The target was an OmpA family protein from an unclassified Luteococcus, or possibly one domain of it. Its site combined strands, loops and helical residues, and was rich in arginine. The binder was a 91-residue minibinder that met this surface with its first and third helices. All structures and outcomes here came from computation, and none was verified by experiment.

Target sequence: MLLLLWLLALCWCARSSSVSVASLPEPTPGSRTFYPTAFPRPDALPTREITAVSQDLQGVVQRREGSRRLDLRLDANLLFARDSDVLLPQASTRLRGIGRELRARPPARVSITGYTDDLGSSEHGLDLSRRRAARVQAALADSLARHRVTVSGRGEEQPVVPNDSEANRARNRRVEIRVSGGVP

Starting design and first baseline: DDLLMNEFEAGLDNLISDMDDYEDYVDELSKKKKKEVSKFKDKQVKKAEKEQKKLLKENPGISPKEFQKKQDKGQEEAKKKYVELIAKNLQ

Structure prediction before any mutation:
Amino acid sequence: MLLLLWLLALCWCARSSSVSVASLPEPTPGSRTFYPTAFPRPDALPTREITAVSQDLQGVVQRREGSRRLDLRLDANLLFARDSDVLLPQASTRLRGIGRELRARPPARVSITGYTDDLGSSEHGLDLSRRRAARVQAALADSLARHRVTVSGRGEEQPVVPNDSEANRARNRRVEIRVSGGVP
Amino acid sequence: DDLLMNEFEAGLDNLISDMDDYEDYVDELSKKKKKEVSKFKDKQVKKAEKEQKKLLKENPGISPKEFQKKQDKGQEEAKKKYVELIAKNLQ
Repeated sequence: MLLLLWLLALCWCARSSSVSVASLPEPTPGSRTFYPTAFPRPDALPTREITAVSQDLQGVVQRREGSRRLDLRLDANLLFARDSDVLLPQASTRLRGIGRELRARPPARVSITGYTDDLGSSEHGLDLSRRRAARVQAALADSLARHRVTVSGRGEEQPVVPNDSEANRARNRRVEIRVSGGVP
Repeated sequence: DDLLMNEFEAGLDNLISDMDDYEDYVDELSKKKKKEVSKFKDKQVKKAEKEQKKLLKENPGISPKEFQKKQDKGQEEAKKKYVELIAKNLQ
């Protein structure tokens, strides 16, 4: 309540919304999986803090859970053959665990979106990313049966880190699963 | 075109999901204000759907990349209006 008045009147540091504040990193510009940073915020509405839970699945998935959604980030380099939508044999164990999480949630909206780094043509990246997302959907089909599922590819758009090193490009090569709705 | 229809549906679902990021604020509103905000959300989603259908009809052969670009622009405006309405009703 008073946060908005504080920003207009005195200083911008005192803010205690009705939610618990946890230390979270600033969202990457253009990233949709952490915080909405793509549009101006009237009256500096604070983004609700997301309780970040990182699953140590050998670097294959990062997990973030908010009050109304779950974001899963899958490392495409560990799921797919190079420059391919063919799933590696070891991807089945990771996807099985994700399937169990999806089945445990009430019916929800689930989006599966593929991303690439900035190498290669924009059109190739768009096509590959879509095919990778479709492959993940197919592998999870039984677990997705009660959910409304959409599949998309965004290619090199919305990088999570700048594409300025191979390490960073590897982090941008990903599939994101976003579950929204399904109130606990 | 199957690719364009997939992007159409995914875009609308993503718009709804982005608006859901602000539902904790909506939960703090009075019952009357919740109804106003919910109706506006539905109106913005319907408007975005109509605009995307019109875009596909008026631009046969539009590439998925160009469609996504135009879709993103419209959805940014819709999200902005939604957040502005929530902020106004919190005051």

Each trial made substitutions in the binder and was compared with the baseline, the best design up to that point.

## Trial 1: D27L

Binder Asp27, in helix 1, formed a salt bridge with target Arg68. With leucine there, predicted affinity stayed about level, and the baseline was kept. Leu27 only grazed target Ser67, while binder Asp13 gained a hydrogen bond to target Thr150. The lost bridge therefore seemed dispensable.

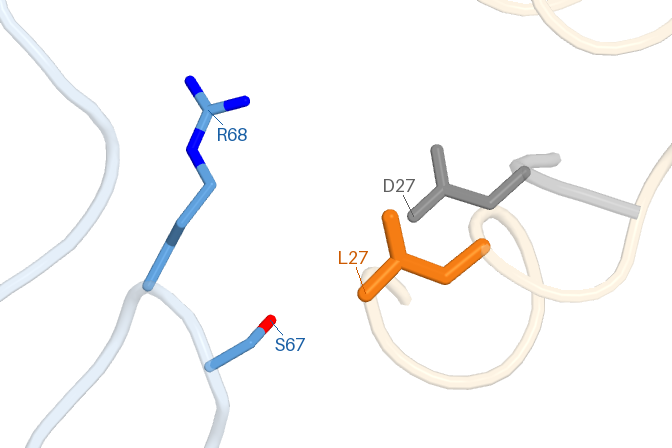
D27L near target Ser67 and Arg68, with the old side chain gray, the new one orange and target residues blue. The close-ups each come from a single predicted structure, whose polar contacts are dashed; the text goes by what most predictions agree on, which may be fewer bonds.

## Trial 2: Y22F/D72L

Binder Tyr22 lay against target Phe39 and Leu45, and Asp72, in helix 3, paired with target Arg154. The variant came out far behind in the prediction and was dropped. It could not be placed reliably on the target. Removing either the hydroxyl or the charge might have been responsible.

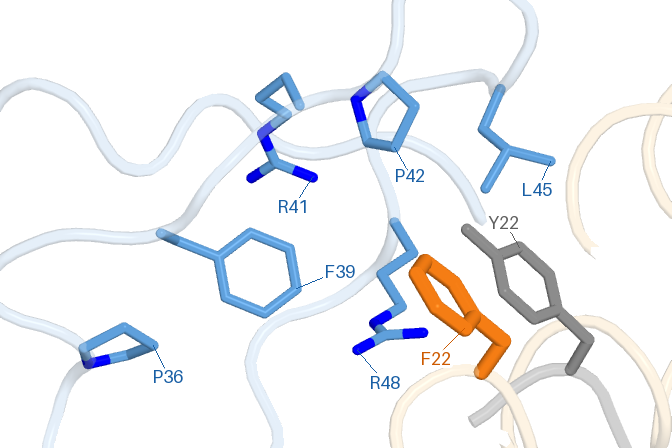
Y22F with target Phe39, Pro42 and Leu45.

## Trial 3: D18L/D24N

Binder Asp18 formed salt bridges with target Arg32 and Arg178. Asp24 formed one with target Arg68 and hydrogen-bonded to Arg48 and Ser67. The predicted effect was strongly negative, and the baseline stood. No dependable arrangement emerged, perhaps because two negative charges had been removed opposite arginines.

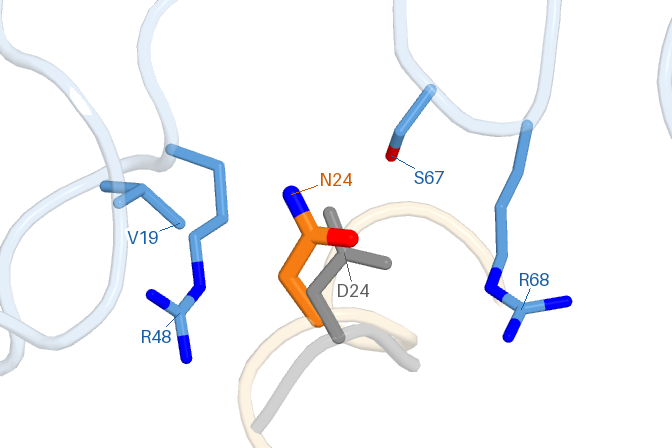
D24N, overlaid on the baseline pose, with target Arg48, Ser67 and Arg68.

## Trial 4: E7N/N14Y

In helix 1, Glu7 hydrogen-bonded to target Ser152, and Asn14 lightly touched target Ser111 and Arg178. This pair was predicted to bind much worse and was discarded. Its position on the target was uncertain. The shorter asparagine may have fallen short of Ser152, or the tyrosine may have crowded the strands.

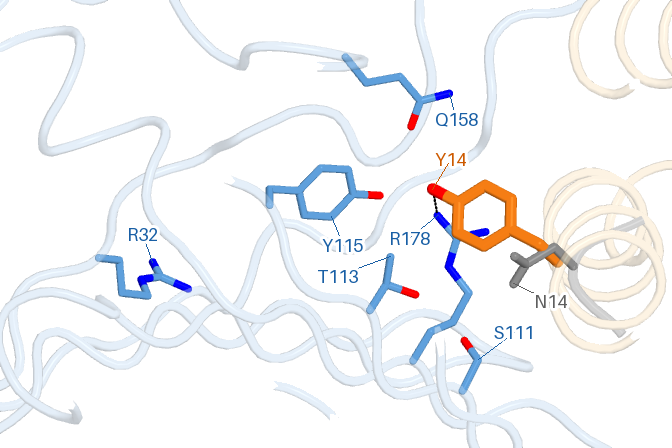
N14Y with target Ser111, Gln158 and Arg178.

## Trial 5: D13E/V83I

Binder Asp13 formed salt bridges with target Arg109 and Arg148, and Val83 rested on target Phe39 and Pro42. Predicted binding was essentially unchanged, so neither substitution was retained. The binder shifted, with Glu13 keeping both bridges and Ile83 meeting target Leu45. Preserving charge and hydrophobic character probably explained the tolerance.

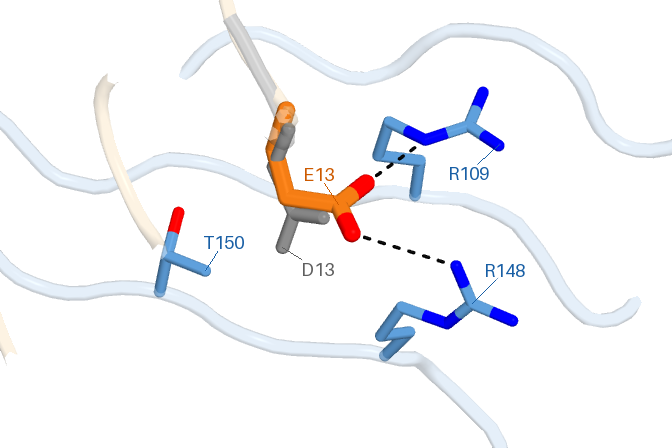
D13E with target Arg109, Arg148 and Thr150.

## Trial 6: D72I

Binder Asp72 paired with target Arg154 but also sat near the like-charged Glu157. Predicted affinity fell sharply with isoleucine, and the baseline remained. The complex had no well-defined geometry. This single substitution suggested that the salt bridge outweighed the nearby repulsion, and that D72L could have sufficed to cause the loss in trial 2.

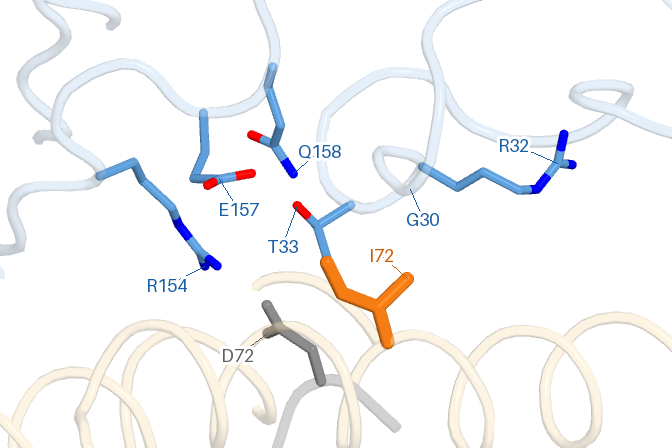
D72I with target Arg154, Glu157 and Gln158.

## Trial 7: Y25H/Q68E

Binder Tyr25 lay along target Leu45, Pro46 and Arg48 and hydrogen-bonded to the Pro46 backbone. Gln68, in helix 3, contacted target Arg154 and the Gly153 backbone. The result was a far poorer predicted binder and was set aside. Its docking was unresolved. Histidine may have covered the loop less well, or glutamate may have been repelled by target Glu157.

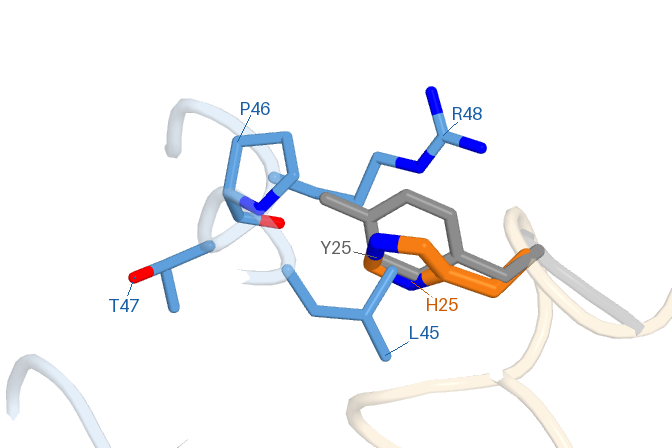
Y25H, overlaid on the baseline pose, with target Leu45, Pro46 and Arg48.

## Trial 8: D24E/Q68I

Binder Asp24 engaged target Arg48, Ser67 and Arg68, while Gln68 hydrogen-bonded to the target's Gly153 backbone. The variant came out behind in the prediction and was not kept. In a shifted complex, Glu24 held only Ser67, and Ile68 leaned on target Arg154 without a hydrogen bond. New bonds from binder Glu7 and Asn14 apparently did not compensate.

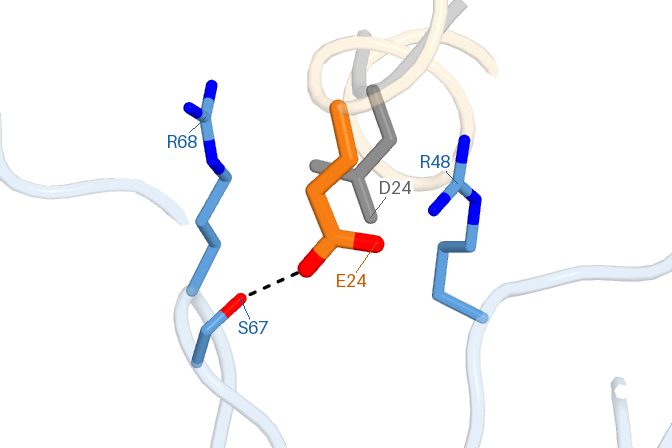
D24E with target Arg48, Ser67 and Arg68.

## Trial 9: A10V/D18A

Binder Ala10 skimmed the target strand from Thr150 to Ser152, and Asp18 bridged to target Arg32 and Arg178. Predicted affinity fell steeply, leaving the baseline in place. No reliable binding mode was found. As in trial 3, the charge of Asp18 was gone, although the branched valine could also have crowded the strand.

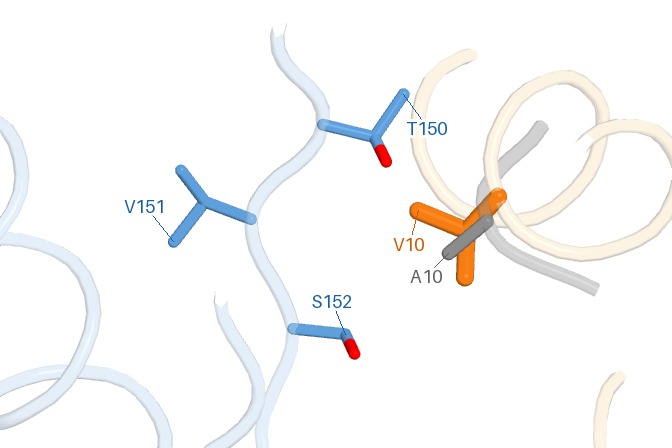
A10V with target Thr150, Val151 and Ser152.

## Trial 10: L90A

Leu90, near the binder's C-terminus, made marginal contact with target Leu45. The predicted effect of alanine was neutral, and leucine stayed. Ala90 had no consistent contact with the target, suggesting that this position contributed little.

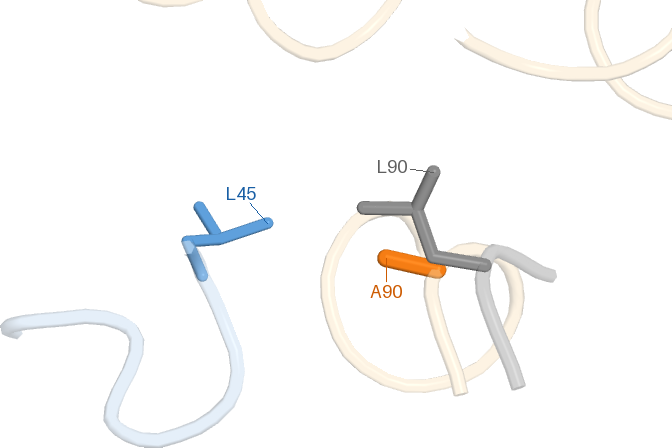
L90A with target Leu45.

## Trial 11: D20S/D27W

Binder Asp20 brushed target Arg68, Ser180 and Gly181, and Asp27 paired with Arg68. The design was predicted to bind far worse and was rejected. Its placement was indeterminate. Because trial 1 had tolerated losing the charge at position 27, the tryptophan's bulk or the further loss of Asp20 seemed the likelier cause.

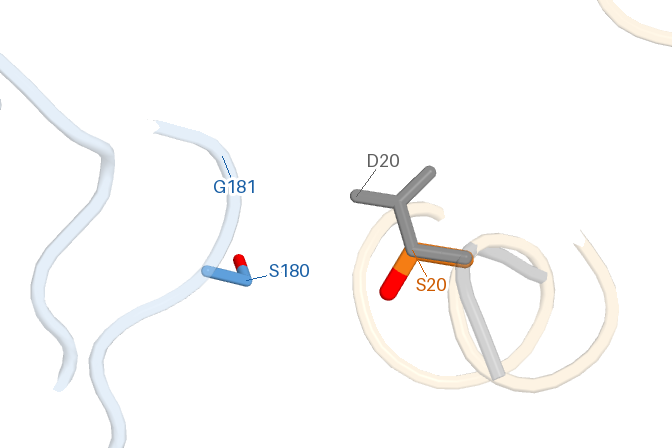
D20S, overlaid on the baseline pose, with target Ser180 and Gly181.

## Trial 12: E23L/V83F

Binder Glu23 lay against target Arg68, and Val83 against target Phe39 and Pro42. Together the substitutions gave a much poorer predicted binder, so the baseline held. No trustworthy complex formed in the model. Phenylalanine may have been too large where isoleucine had fitted, or Arg68 may have favored an acidic neighbor.

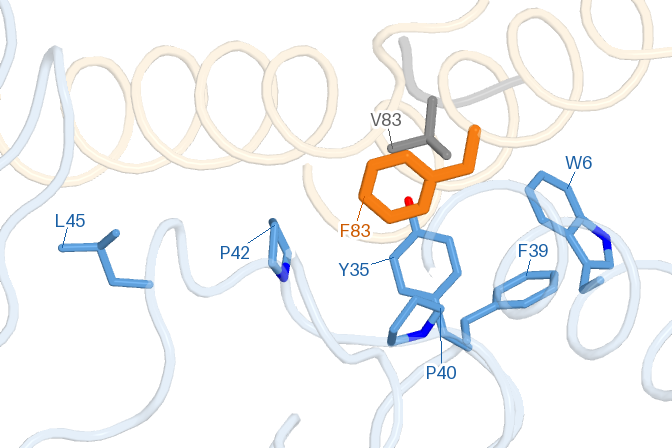
V83F with target Phe39, Pro42 and Leu45.

## Trial 13: Q68H

Binder Gln68 rested on target Arg154 and hydrogen-bonded to the Gly153 backbone. With histidine, predicted affinity rose greatly, and this design became the baseline. His68 lay against target Arg154 and Glu157 and hydrogen-bonded to the latter. Binder Glu7 gained a bond to Gly153, and Asn14 one to target Ser111, although Tyr25 lost hold of target Pro46. The ring probably suited this charged loop by offering both a flat surface and a hydrogen-bond donor, a combination that glutamate and isoleucine lacked.

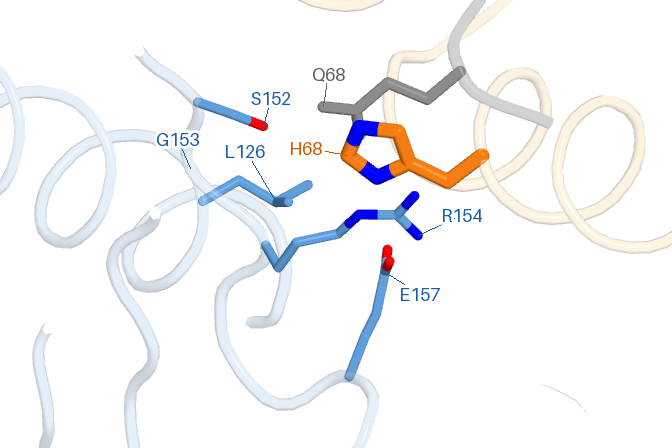
Q68H with target Gly153, Arg154 and Glu157.

## Trial 14: N6Q/D24S

Binder Asn6 just reached target Val151, while Asp24 hydrogen-bonded to target Ser67 and paired with Arg68. The variant came out ahead in the prediction, and both substitutions were carried forward. Gln6 grazed target Arg130 and Val151, Ser24 lightly touched target Arg48, Glu49 and Arg68, and Tyr25 regained its Pro46 contacts. A smaller residue at 24 may have let the helix settle against the loop, though neither substitution was tested alone. The charge at 24 evidently was not essential here, pointing more toward Asp18 in trial 3.

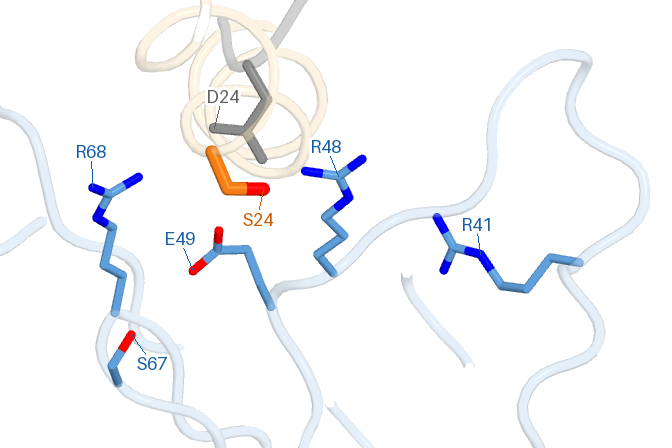
D24S with target Arg48, Glu49, Ser67 and Arg68.

## Trial 15: A10L/Y25P

Binder Ala10 sat close to target Thr150, Val151 and Ser152, and Tyr25 covered target Leu45, Pro46 and Arg48. The predicted effect was heavily negative, and the baseline was retained. The model settled on no clear arrangement. Proline removed the aromatic ring and likely disturbed helix 1, while leucine may have been too big beside the strand.

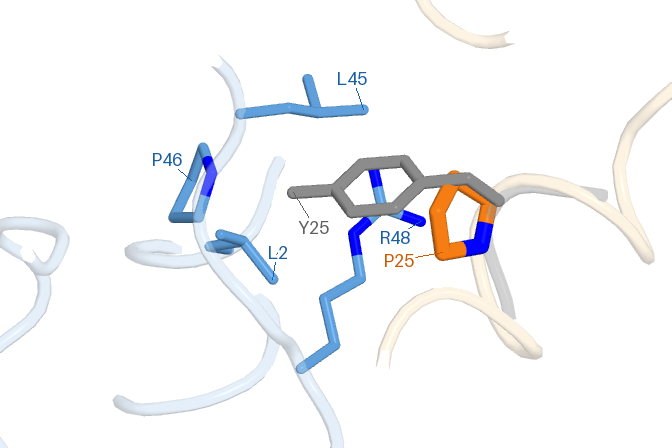
Y25P, overlaid on the baseline pose, with target Leu45, Pro46 and Arg48.

## Trial 16: L3I/P64V

Binder Leu3 lay on target Arg130, and Pro64, in helix 3, scarcely reached target Leu126. The pair was predicted to bind better and became the baseline. Ile3 kept the Arg130 contact, and Val64 now nestled against Leu126. That added hydrophobic contact was a plausible reason, but the two effects were not separated.

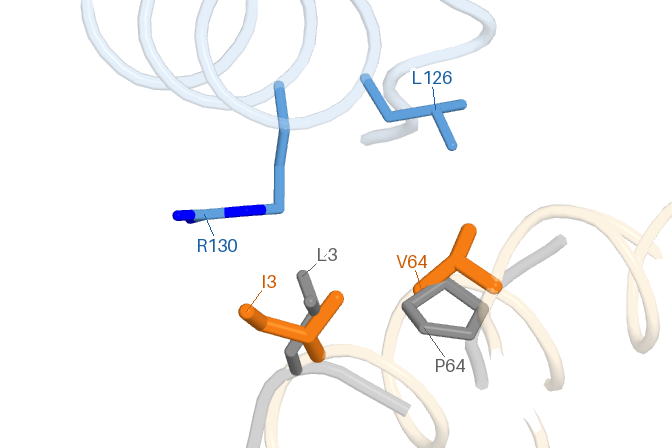
L3I/P64V with target Leu126 and Arg130.

## The resulting design

The best design carried L3I/N6Q/D24S/P64V/Q68H. It was a far better predicted binder than the start, with a confidently modelled interface in which Ser24 hydrogen-bonded to target Arg48 and Glu49.

Final sequence: DDILMQEFEAGLDNLISDMDDYESYVDELSKKKKKEVSKFKDKQVKKAEKEQKKLLKENPGISVKEFHKKQDKGQEEAKKKYVELIAKNLQ

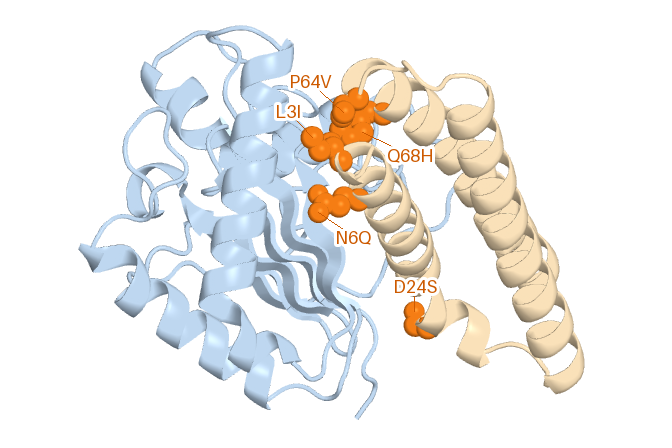
The final complex, with the target pale blue, the binder pale orange and the substituted side chains as orange spheres.

## What the predictions favored

The clearest preferences lay at the target's Arg154/Glu157 loop, where the predictions favored histidine at binder position 68 and aspartate at 72. Acidic binder residues also met other target arginines: 13 with Arg109 and Arg148, 18 with Arg178, 21 with Arg69, and 28 with Arg48. The bridge from 27 appeared optional, and the best design had a small polar residue at 24.

Binder Tyr22, Tyr25 and nonpolar residues at 83, 86 and 87 covered target Leu45, while Val64 met target Leu126 and Ile3 met Arg130. Binder Glu7, Asn14 and Ser17 supplied hydrogen bonds to the target's strand serines.

The predictions argued most directly against a hydrophobic residue at 72. They also disfavored removing the charge at 18, replacing Tyr25, enlarging Ala10, or placing bulky aromatics at 14, 27 or 83, although those warnings rested only on paired substitutions.